Interviewer: The target is molybdopterin converting factor subunit 1 from an unclassified Acidocella.

Its sequence is: MRANAMQVLYFAWLRERIGKSAEELELPPGITTPAGLIAWLRTRGPGYEAAFIEDAKIRCAIDQEFQPLDATLDGAKEIAFFPPMTGG

The starting nanobody, numbered sequentially along the chain, is: QVQLQESGGGLVQAGGSLRLSCKASGIDVSKAWNTWYRQAPGKERELVALINRAGRALTVDSVKGRFTISRDNVQNTVYLEMNNLKPEDTAVYYCNAVDYLIAREYWGQGTQVTVSS

A model of the two together, with the target as the first chain:
Amino acid sequence: MRANAMQVLYFAWLRERIGKSAEELELPPGITTPAGLIAWLRTRGPGYEAAFIEDAKIRCAIDQEFQPLDATLDGAKEIAFFPPMTGG
Amino acid sequence: QVQLQESGGGLVQAGGSLRLSCKASGIDVSKAWNTWYRQAPGKERELVALINRAGRALTVDSVKGRFTISRDNVQNTVYLEMNNLKPEDTAVYYCNAVDYLIAREYWGQGTQVTVSS
Repeated sequence: MRANAMQVLYFAWLRERIGKSAEELELPPGITTPAGLIAWLRTRGPGYEAAFIEDAKIRCAIDQEFQPLDATLDGAKEIAFFPPMTGG
Repeated sequence: QVQLQESGGGLVQAGGSLRLSCKASGIDVSKAWNTWYRQAPGKERELVALINRAGRALTVDSVKGRFTISRDNVQNTVYLEMNNLKPEDTAVYYCNAVDYLIAREYWGQGTQVTVSS
């Protein structure tokens, strides 16, 4: 079950443009960062392309921890994408 | 069946405070991503605040320092504390839960918040 499978969550306008709030994906080999994943997700269809058009407006959390888009996805089970937000 | 039920909305003067509640049943809020969205007249629904499964809470810039999302796992309830309210905060506020294990999203019915100047 763990052969590159990952849960991917989308919030806000990402969710609206993609048409899903969550999905399980099998990632191609060589995708090791959120930035790489975003690039691949853009190729999946117009909704994904529209959602990920501006990297500067994308933030992520890997396994519940907020991370930059160049962080490692190695061993990750979940990633969430959302707009810029601040912690309390 | 899953239900999310908002309460605590109403009319308030600018500078005032409100606390919204989202009582959940049929889903454990501690095992979901919980969010508050709002939709003002003539505008698109927008994300306001989010709290993840680990309890990490975030808000968007427009409400930074004024709104706080929190969760009470014993009461199975998500809250939005709103302080220093402004007329531009007037909207219908919706709570939302995402159970990522089954890829299901649940919405409350919404509660009206009106901030008068």

Designer: All structures and effects on binding here are computed predictions, with no laboratory measurement behind them.

Interviewer: The first design changes the binder's Leu50 to Gln, Thr59 to Tyr and Tyr100 to Ile. What happens?

Designer: Leu50 rests on target Phe82 and Met85, Thr59 shares a backbone hydrogen bond with target Thr86, and Tyr100 touches target Gln7 and Leu9. Predicted affinity is far lower, so the starting design remains the running best. No reliable pose emerges. A polar glutamine may suit that greasy patch poorly, but the mutations cannot be separated.

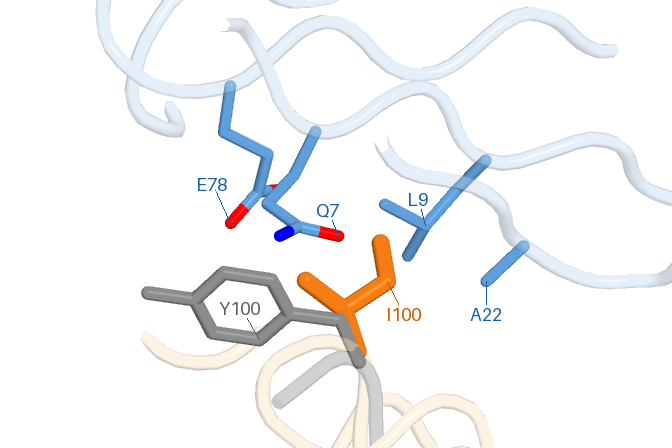
Binder Tyr100 to Ile, overlaid on the earlier pose, with the old side chain gray, the new one orange, and target Gln7, Leu9, Ala22 and Glu78 blue. In every panel, a dashed line is a polar contact in that particular model; a bond that most other predictions lack is treated as absent in the text.

Interviewer: What about binder Trp33 to Phe, Thr35 to Val and Arg53 to Asn?

Designer: Trp33, in CDR1, lies against target Leu9, Phe11, Ala61, Gln64 and Ala80 and hydrogen-bonds to Glu78. Thr35 touches target Phe11, while Arg53 contacts target Gln64 and forms a salt bridge with Glu78. The combination is expected to reduce affinity sharply and is dropped. Its placement is uncertain, but it plausibly loses both polar links to target Glu78.

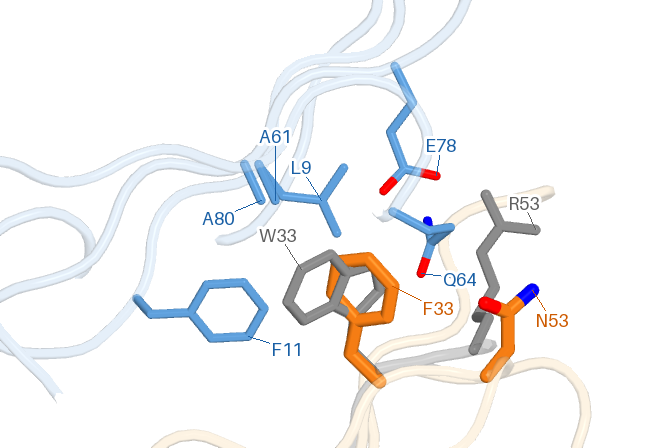
Binder Trp33 to Phe and Arg53 to Asn, overlaid on the earlier pose near target Leu9, Phe11, Gln64 and Glu78.

Interviewer: And binder Arg56 to Gly with Ala103 to Leu?

Designer: Arg56 pairs with target Glu65 and leans on Phe66, while Ala103, in CDR3, touches target Ala22. Predicted affinity is higher, making this the running best. Gly56 only grazes target Phe66 and Tyr100 eases off target Gln7, but Leu103 spreads across target Gln7, Ala22, Glu23 and Glu24. That broader packing may outweigh the lost salt bridge.

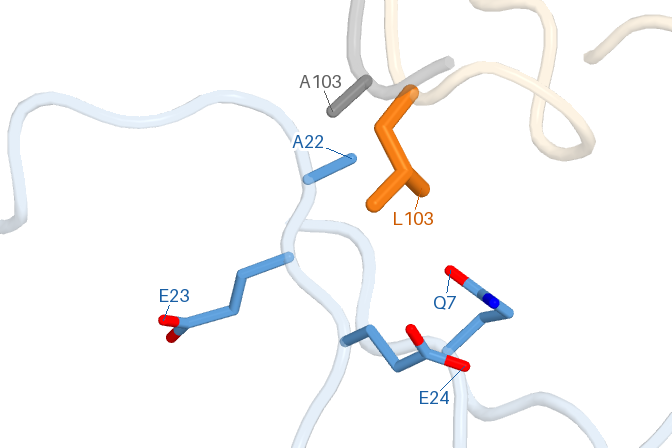
Binder Ala103 to Leu beside target Gln7, Ala22, Glu23 and Glu24.

Interviewer: How does binder Leu58 to Asn fare?

Designer: Leu58, in CDR2, sits against target Phe66, Phe82, Met85 and Thr86. This mutation alone is predicted to diminish binding greatly and is discarded. No dependable pose remains, perhaps because an amide is costly to bury among mostly nonpolar side chains.

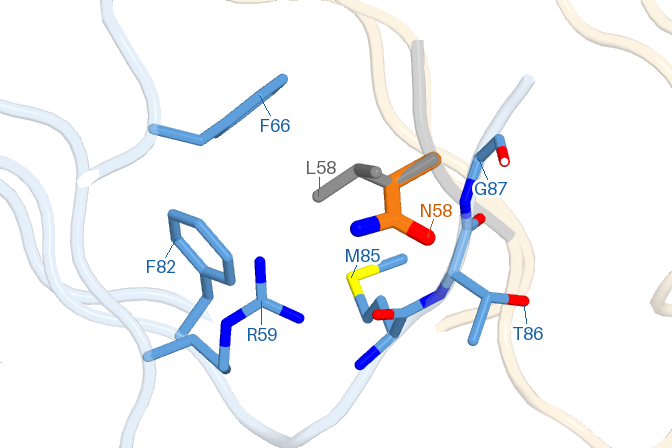
Binder Leu58 to Asn, overlaid on the earlier pose near target Phe66, Phe82, Met85 and Thr86.

Interviewer: What does binder Trp33 to Val do?

Designer: The tryptophan covers the target surface around Leu9, Phe11 and Ala80 and bonds to Glu78. With valine, predicted affinity is much lower, so Trp33 stays. The binder cannot be placed with confidence. A small branched side chain probably replaces neither the broad ring nor its hydrogen bond.

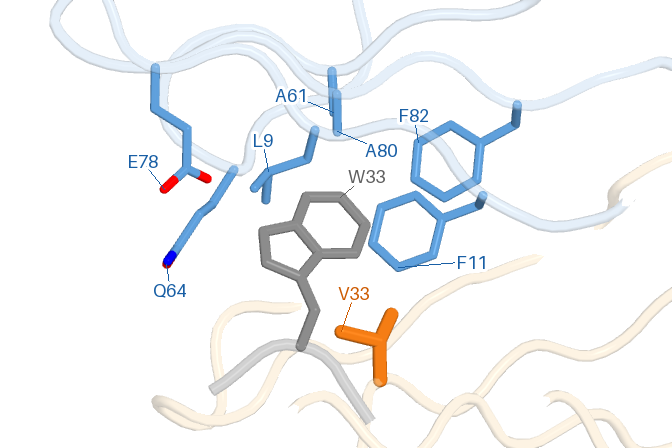
Binder Trp33 to Val among target Leu9, Phe11, Ala61, Gln64, Glu78, Ala80 and Phe82.

Interviewer: Suppose the binder takes Gly56 to Ile and Val98 to Ile?

Designer: Gly56 skims target Phe66, and Val98 touches target Leu9. The pair is expected to reduce affinity, and the running best stands. Ile56 now presses on target Phe66 and Ile98 adds target Phe11, but Trp33 loses target Ala61. The added bulk may disturb the tryptophan's fit.

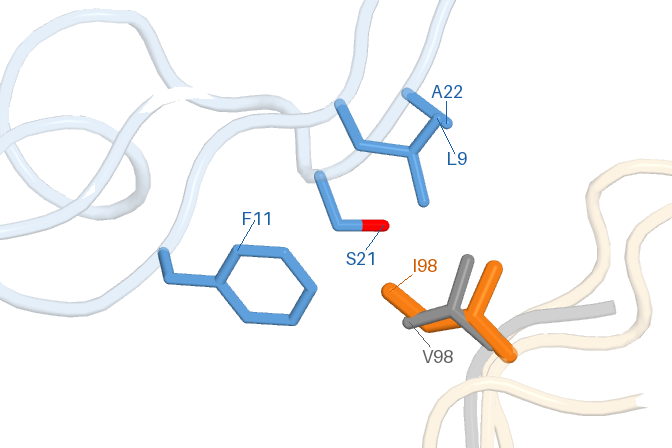
Binder Val98 to Ile near target Leu9, Phe11, Ser21 and Ala22.

Interviewer: What of binder Arg53 to Ser, Thr59 to Ser and Glu105 to Gln?

Designer: Arg53 and Glu105 form salt bridges with target Glu78 and Arg15, respectively, and Thr59 bonds to the backbone of target Thr86. Predicted affinity is far lower, so none is kept. Ser59 retains the backbone bond and Ser53 hydrogen-bonds to target Gln64, but both salt bridges vanish, which is the likely cost.

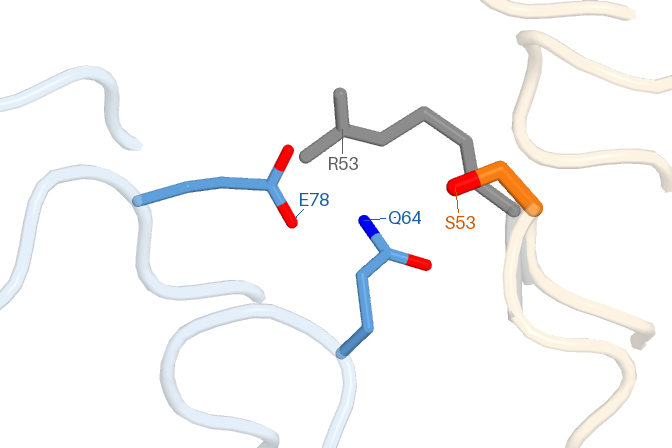
Binder Arg53 to Ser beside target Gln64 and Glu78.

Interviewer: And binder Leu58 to Asp with Tyr100 to Phe?

Designer: Leu58 occupies the target patch around Phe66, Phe82 and Met85, while Tyr100 now only brushes target Gln7 and Glu78. This design is predicted to diminish binding severely and is set aside. It has no trustworthy pose. I suspect the charge on that nonpolar patch, given the result with asparagine.

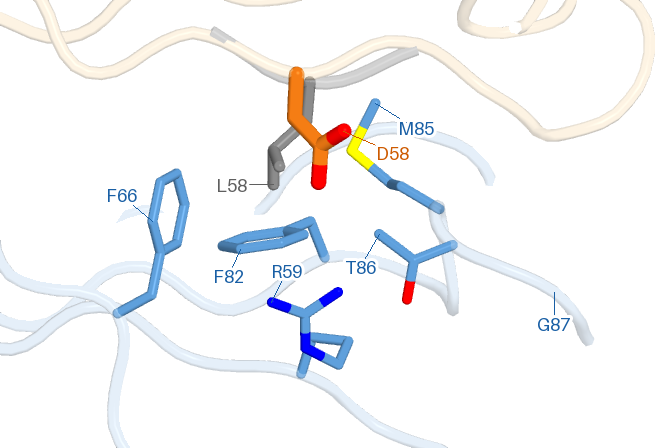
Binder Leu58 to Asp near target Phe66, Phe82, Met85 and Thr86.

Interviewer: What follows from binder Glu105 to Asp?

Designer: Glu105 lies against target Arg15 and Ser21, pairing with the arginine's charge. The mutation is expected to enhance affinity and joins the running best. Asp105 keeps the salt bridge and adds a backbone hydrogen bond to target Ser21. Elsewhere, binder Val98 reaches target Phe11, and binder Arg45 is no longer close to the like charge of target Arg15. The shorter acid may let this region settle more comfortably.

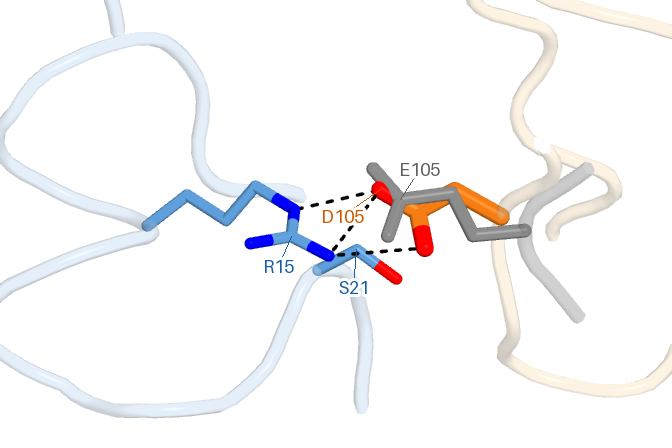
Binder Glu105 to Asp beside target Arg15 and Ser21.

Interviewer: How about binder Asp28 to Thr, Leu58 to Ala and Tyr100 to Ser?

Designer: Asp28 has no lasting target contact, Leu58 covers target Phe66, Phe82, Met85 and Thr86, and Tyr100 again rests on target Gln7 and Leu9. Together they are predicted to boost binding, and all enter the running best. Ala58 retains only target Met85, Ser100 makes a backbone hydrogen bond to target Gln7, and Thr28 stays out of contact. The new bond may help, though no mutation earns separate credit. Position 58 apparently tolerates a small nonpolar residue.

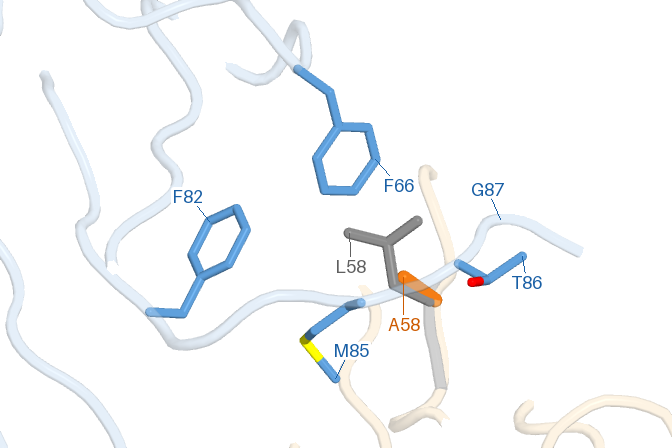
Binder Leu58 to Ala near target Phe66, Phe82, Met85 and Thr86.

Interviewer: What happens with binder Leu50 to Trp and Ser100 to Asn?

Designer: Leu50 nestles against target Phe66, Phe82 and Met85, and Ser100 bonds to target Gln7. Predicted affinity is much lower, so both are rejected. Asn100 gains hydrogen bonds to target Gln7 and Glu78, but Trp50 loses target Met85, Trp33 loses a hydrogen bond to target Gln64, and Thr35 leaves target Phe11. The large ring may unsettle the central packing.

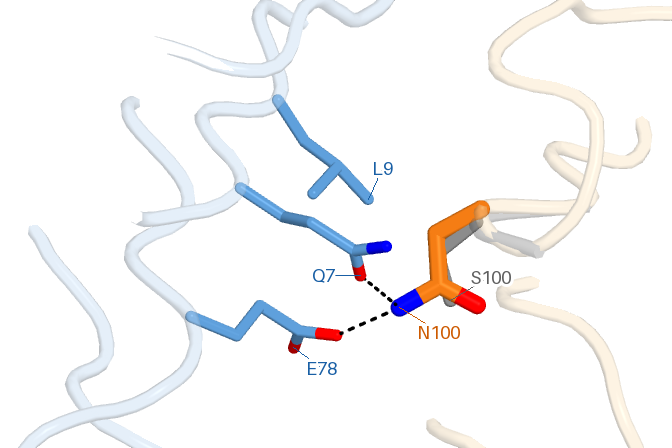
Binder Ser100 to Asn near target Gln7, Leu9 and Glu78.

Interviewer: And binder Leu50 to Ser, Ala57 to Ser and Asp105 to Val?

Designer: Leu50 fills that same patch, Ala57 shares a backbone bond with target Gly88, and Asp105 holds target Arg15 and Ser21. The set is expected to reduce affinity greatly and is not adopted. No pose is convincing, but losing both nonpolar packing and a salt bridge is a plausible explanation.

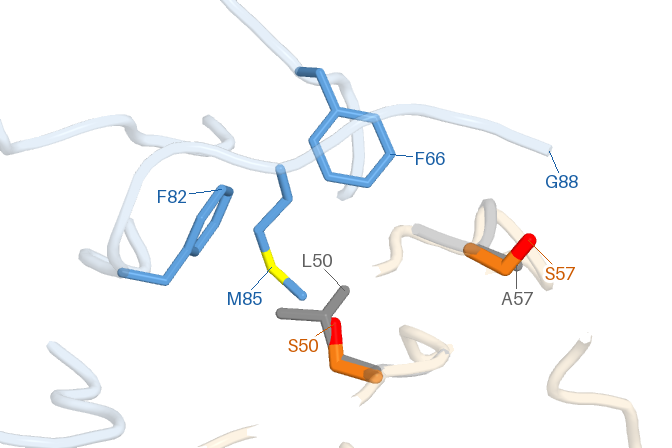
Binder Leu50 to Ser and Ala57 to Ser, overlaid on the earlier pose near target Phe66, Phe82, Met85 and Gly88.

Interviewer: What about binder Thr35 to Asp, Arg53 to Leu and Leu103 to Met?

Designer: Thr35 touches target Phe11, Arg53 engages target Gln64 and Glu78, and Leu103 spans target Gln7 and Ala22 through Glu24. Predicted affinity is far lower, leaving the running best unchanged. Asp35 puts a charge against target Phe11, Leu53 lacks the salt bridge, and Met103 loses target Gln7. The charge changes seem the likeliest causes, though neither is isolated.

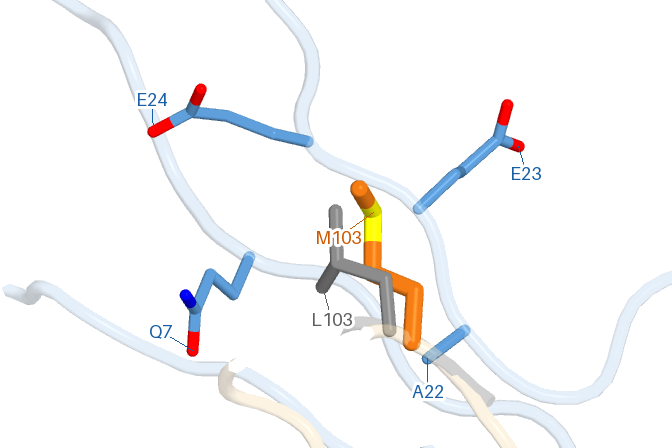
Binder Leu103 to Met beside target Gln7, Ala22, Glu23 and Glu24.

Interviewer: How do binder Arg53 to Ile and Ala58 to Lys fare?

Designer: Arg53 pairs with target Glu78, and Ala58 touches target Met85. These mutations are predicted to diminish binding steeply and are dropped. The bound arrangement is unresolved, but they may remove a useful charge while adding one to a greasy surface.

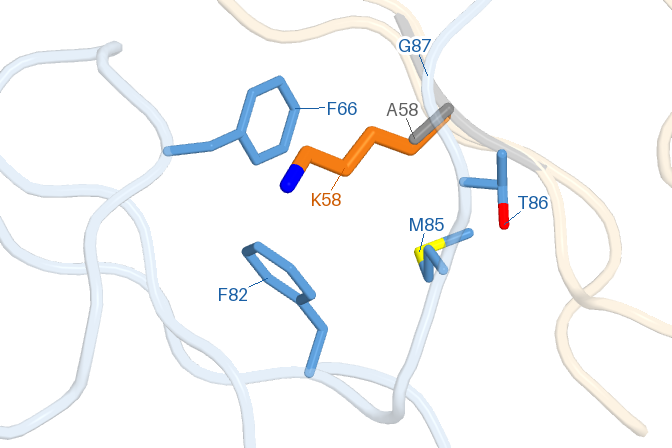
Binder Ala58 to Lys, overlaid on the earlier pose near target Phe66, Phe82 and Met85.

Interviewer: And binder Ala57 to Pro?

Designer: Ala57 hydrogen-bonds to target Gly88, backbone to backbone. Predicted affinity is about the same, so alanine stays. Proline preserves that bond, which may explain the tolerance, although Trp33 loses its bond to target Gln64 and Leu50 slips off target Phe66.

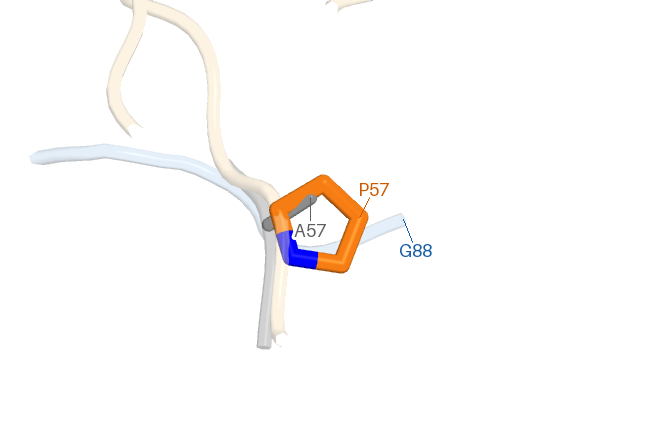
Binder Ala57 to Pro beside target Gly88.

Interviewer: What comes of binder Arg104 to Leu and Asp105 to Glu?

Designer: Arg104 hardly meets target Ser21, while Asp105 engages target Arg15 and Ser21. The pair is expected to leave affinity roughly unchanged and is not carried forward. Leu104 makes no stable contact, and Glu105 keeps the salt bridge without the backbone bond. The contacts do not explain why aspartate's earlier advantage is not seen here.

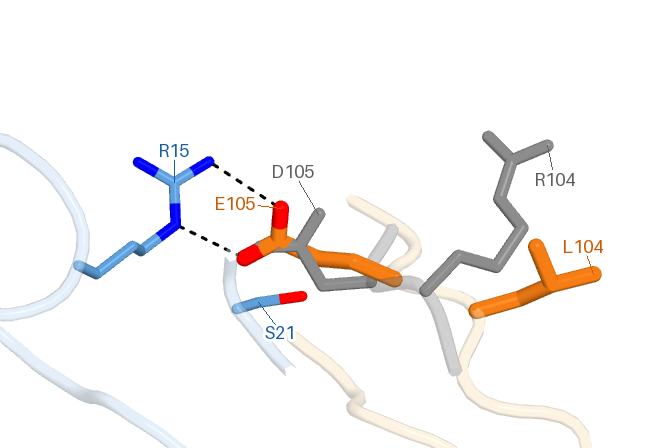
Binder Asp105 to Glu and Arg104 to Leu near target Arg15 and Ser21.

Interviewer: What does binder Gly56 to Ala do?

Designer: Gly56 makes only glancing contact with target Phe66. Predicted affinity is essentially level, and glycine remains. Alanine rests against that ring, but the added contact seems to bring little.

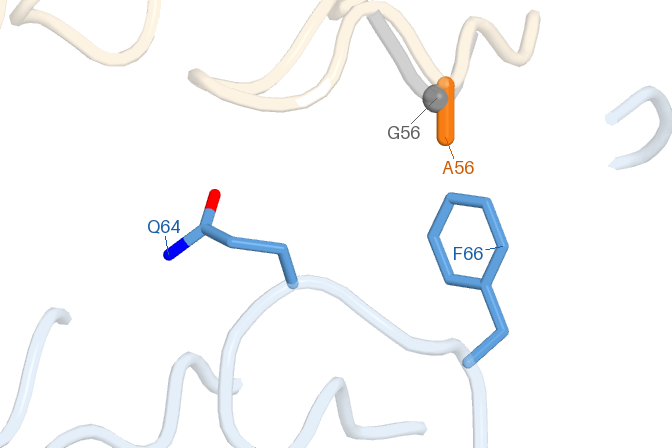
Binder Gly56 to Ala near target Gln64 and Phe66.

Interviewer: And binder Ala54 to Leu, Ala58 to Val and Ser100 to Asp?

Designer: The old residues contact target Gln64, Met85 and Gln7, respectively. This design is predicted to diminish binding, so the running best holds. Leu54 still touches target Gln64 and Val58 adds target Phe66 and Thr86, but Asp100 sits near the negative charge of target Glu78. That repulsion may contribute, as may Trp33 losing its bond to target Gln64 and its contact with Phe82.

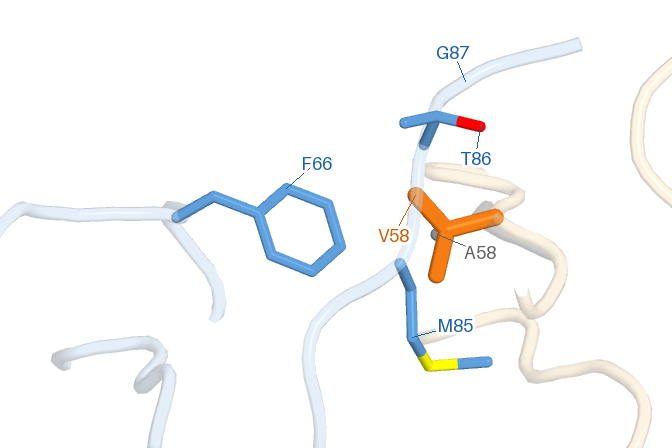
Binder Ala58 to Val near target Phe66, Met85, Thr86 and Gly87.

Interviewer: Which design is best overall?

Designer: The binder carrying Asp28 to Thr, Arg56 to Gly, Leu58 to Ala, Tyr100 to Ser, Ala103 to Leu and Glu105 to Asp. Its predicted affinity is far higher than the starting design's, and its interface is modelled with confidence.

Its sequence is: QVQLQESGGGLVQAGGSLRLSCKASGITVSKAWNTWYRQAPGKERELVALINRAGGAATVDSVKGRFTISRDNVQNTVYLEMNNLKPEDTAVYYCNAVDSLILRDYWGQGTQVTVSS

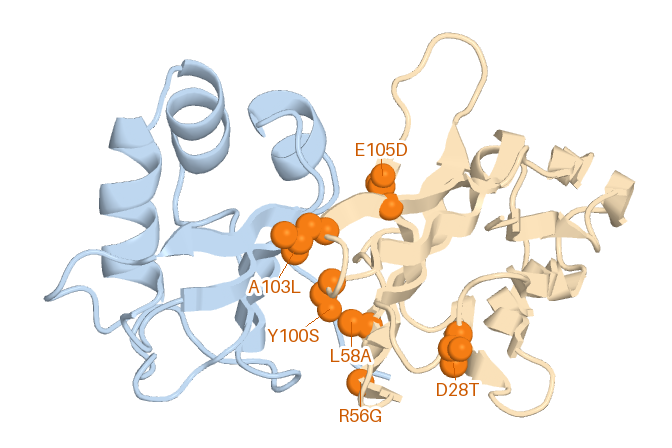
The whole final complex, with the target pale blue, the binder pale orange, and side chains that differ from the start as orange spheres.

Interviewer: What does this target want from a binder?

Designer: The predictions favor a nonpolar center flanked by matched charges. Binder Trp33 supplies a broad ring over target Leu9, Phe11 and Ala80, plus a hydrogen bond to Glu78. A medium nonpolar residue, binder Leu50, suits target Phe66, Phe82 and Met85, while binder Arg53 complements target Glu78, though evidence for both comes from combined mutations. An acid at binder position 105 meets target Arg15, with aspartate favored in the direct comparison.

Around these, the favored binder has leucine at 103 along the target strand from Ala22 to Glu24, small residues at 56, 58 and 100, and backbone bonds from 57 and 59 to the target's tail. The predictions argue against shrinking binder Trp33, putting polar or charged side chains at 58, making 50 polar or very bulky, or removing the charges at 53 and 105. Acids at binder positions 35 and 100 also look risky, as does added bulk that disturbs the tryptophan's fit.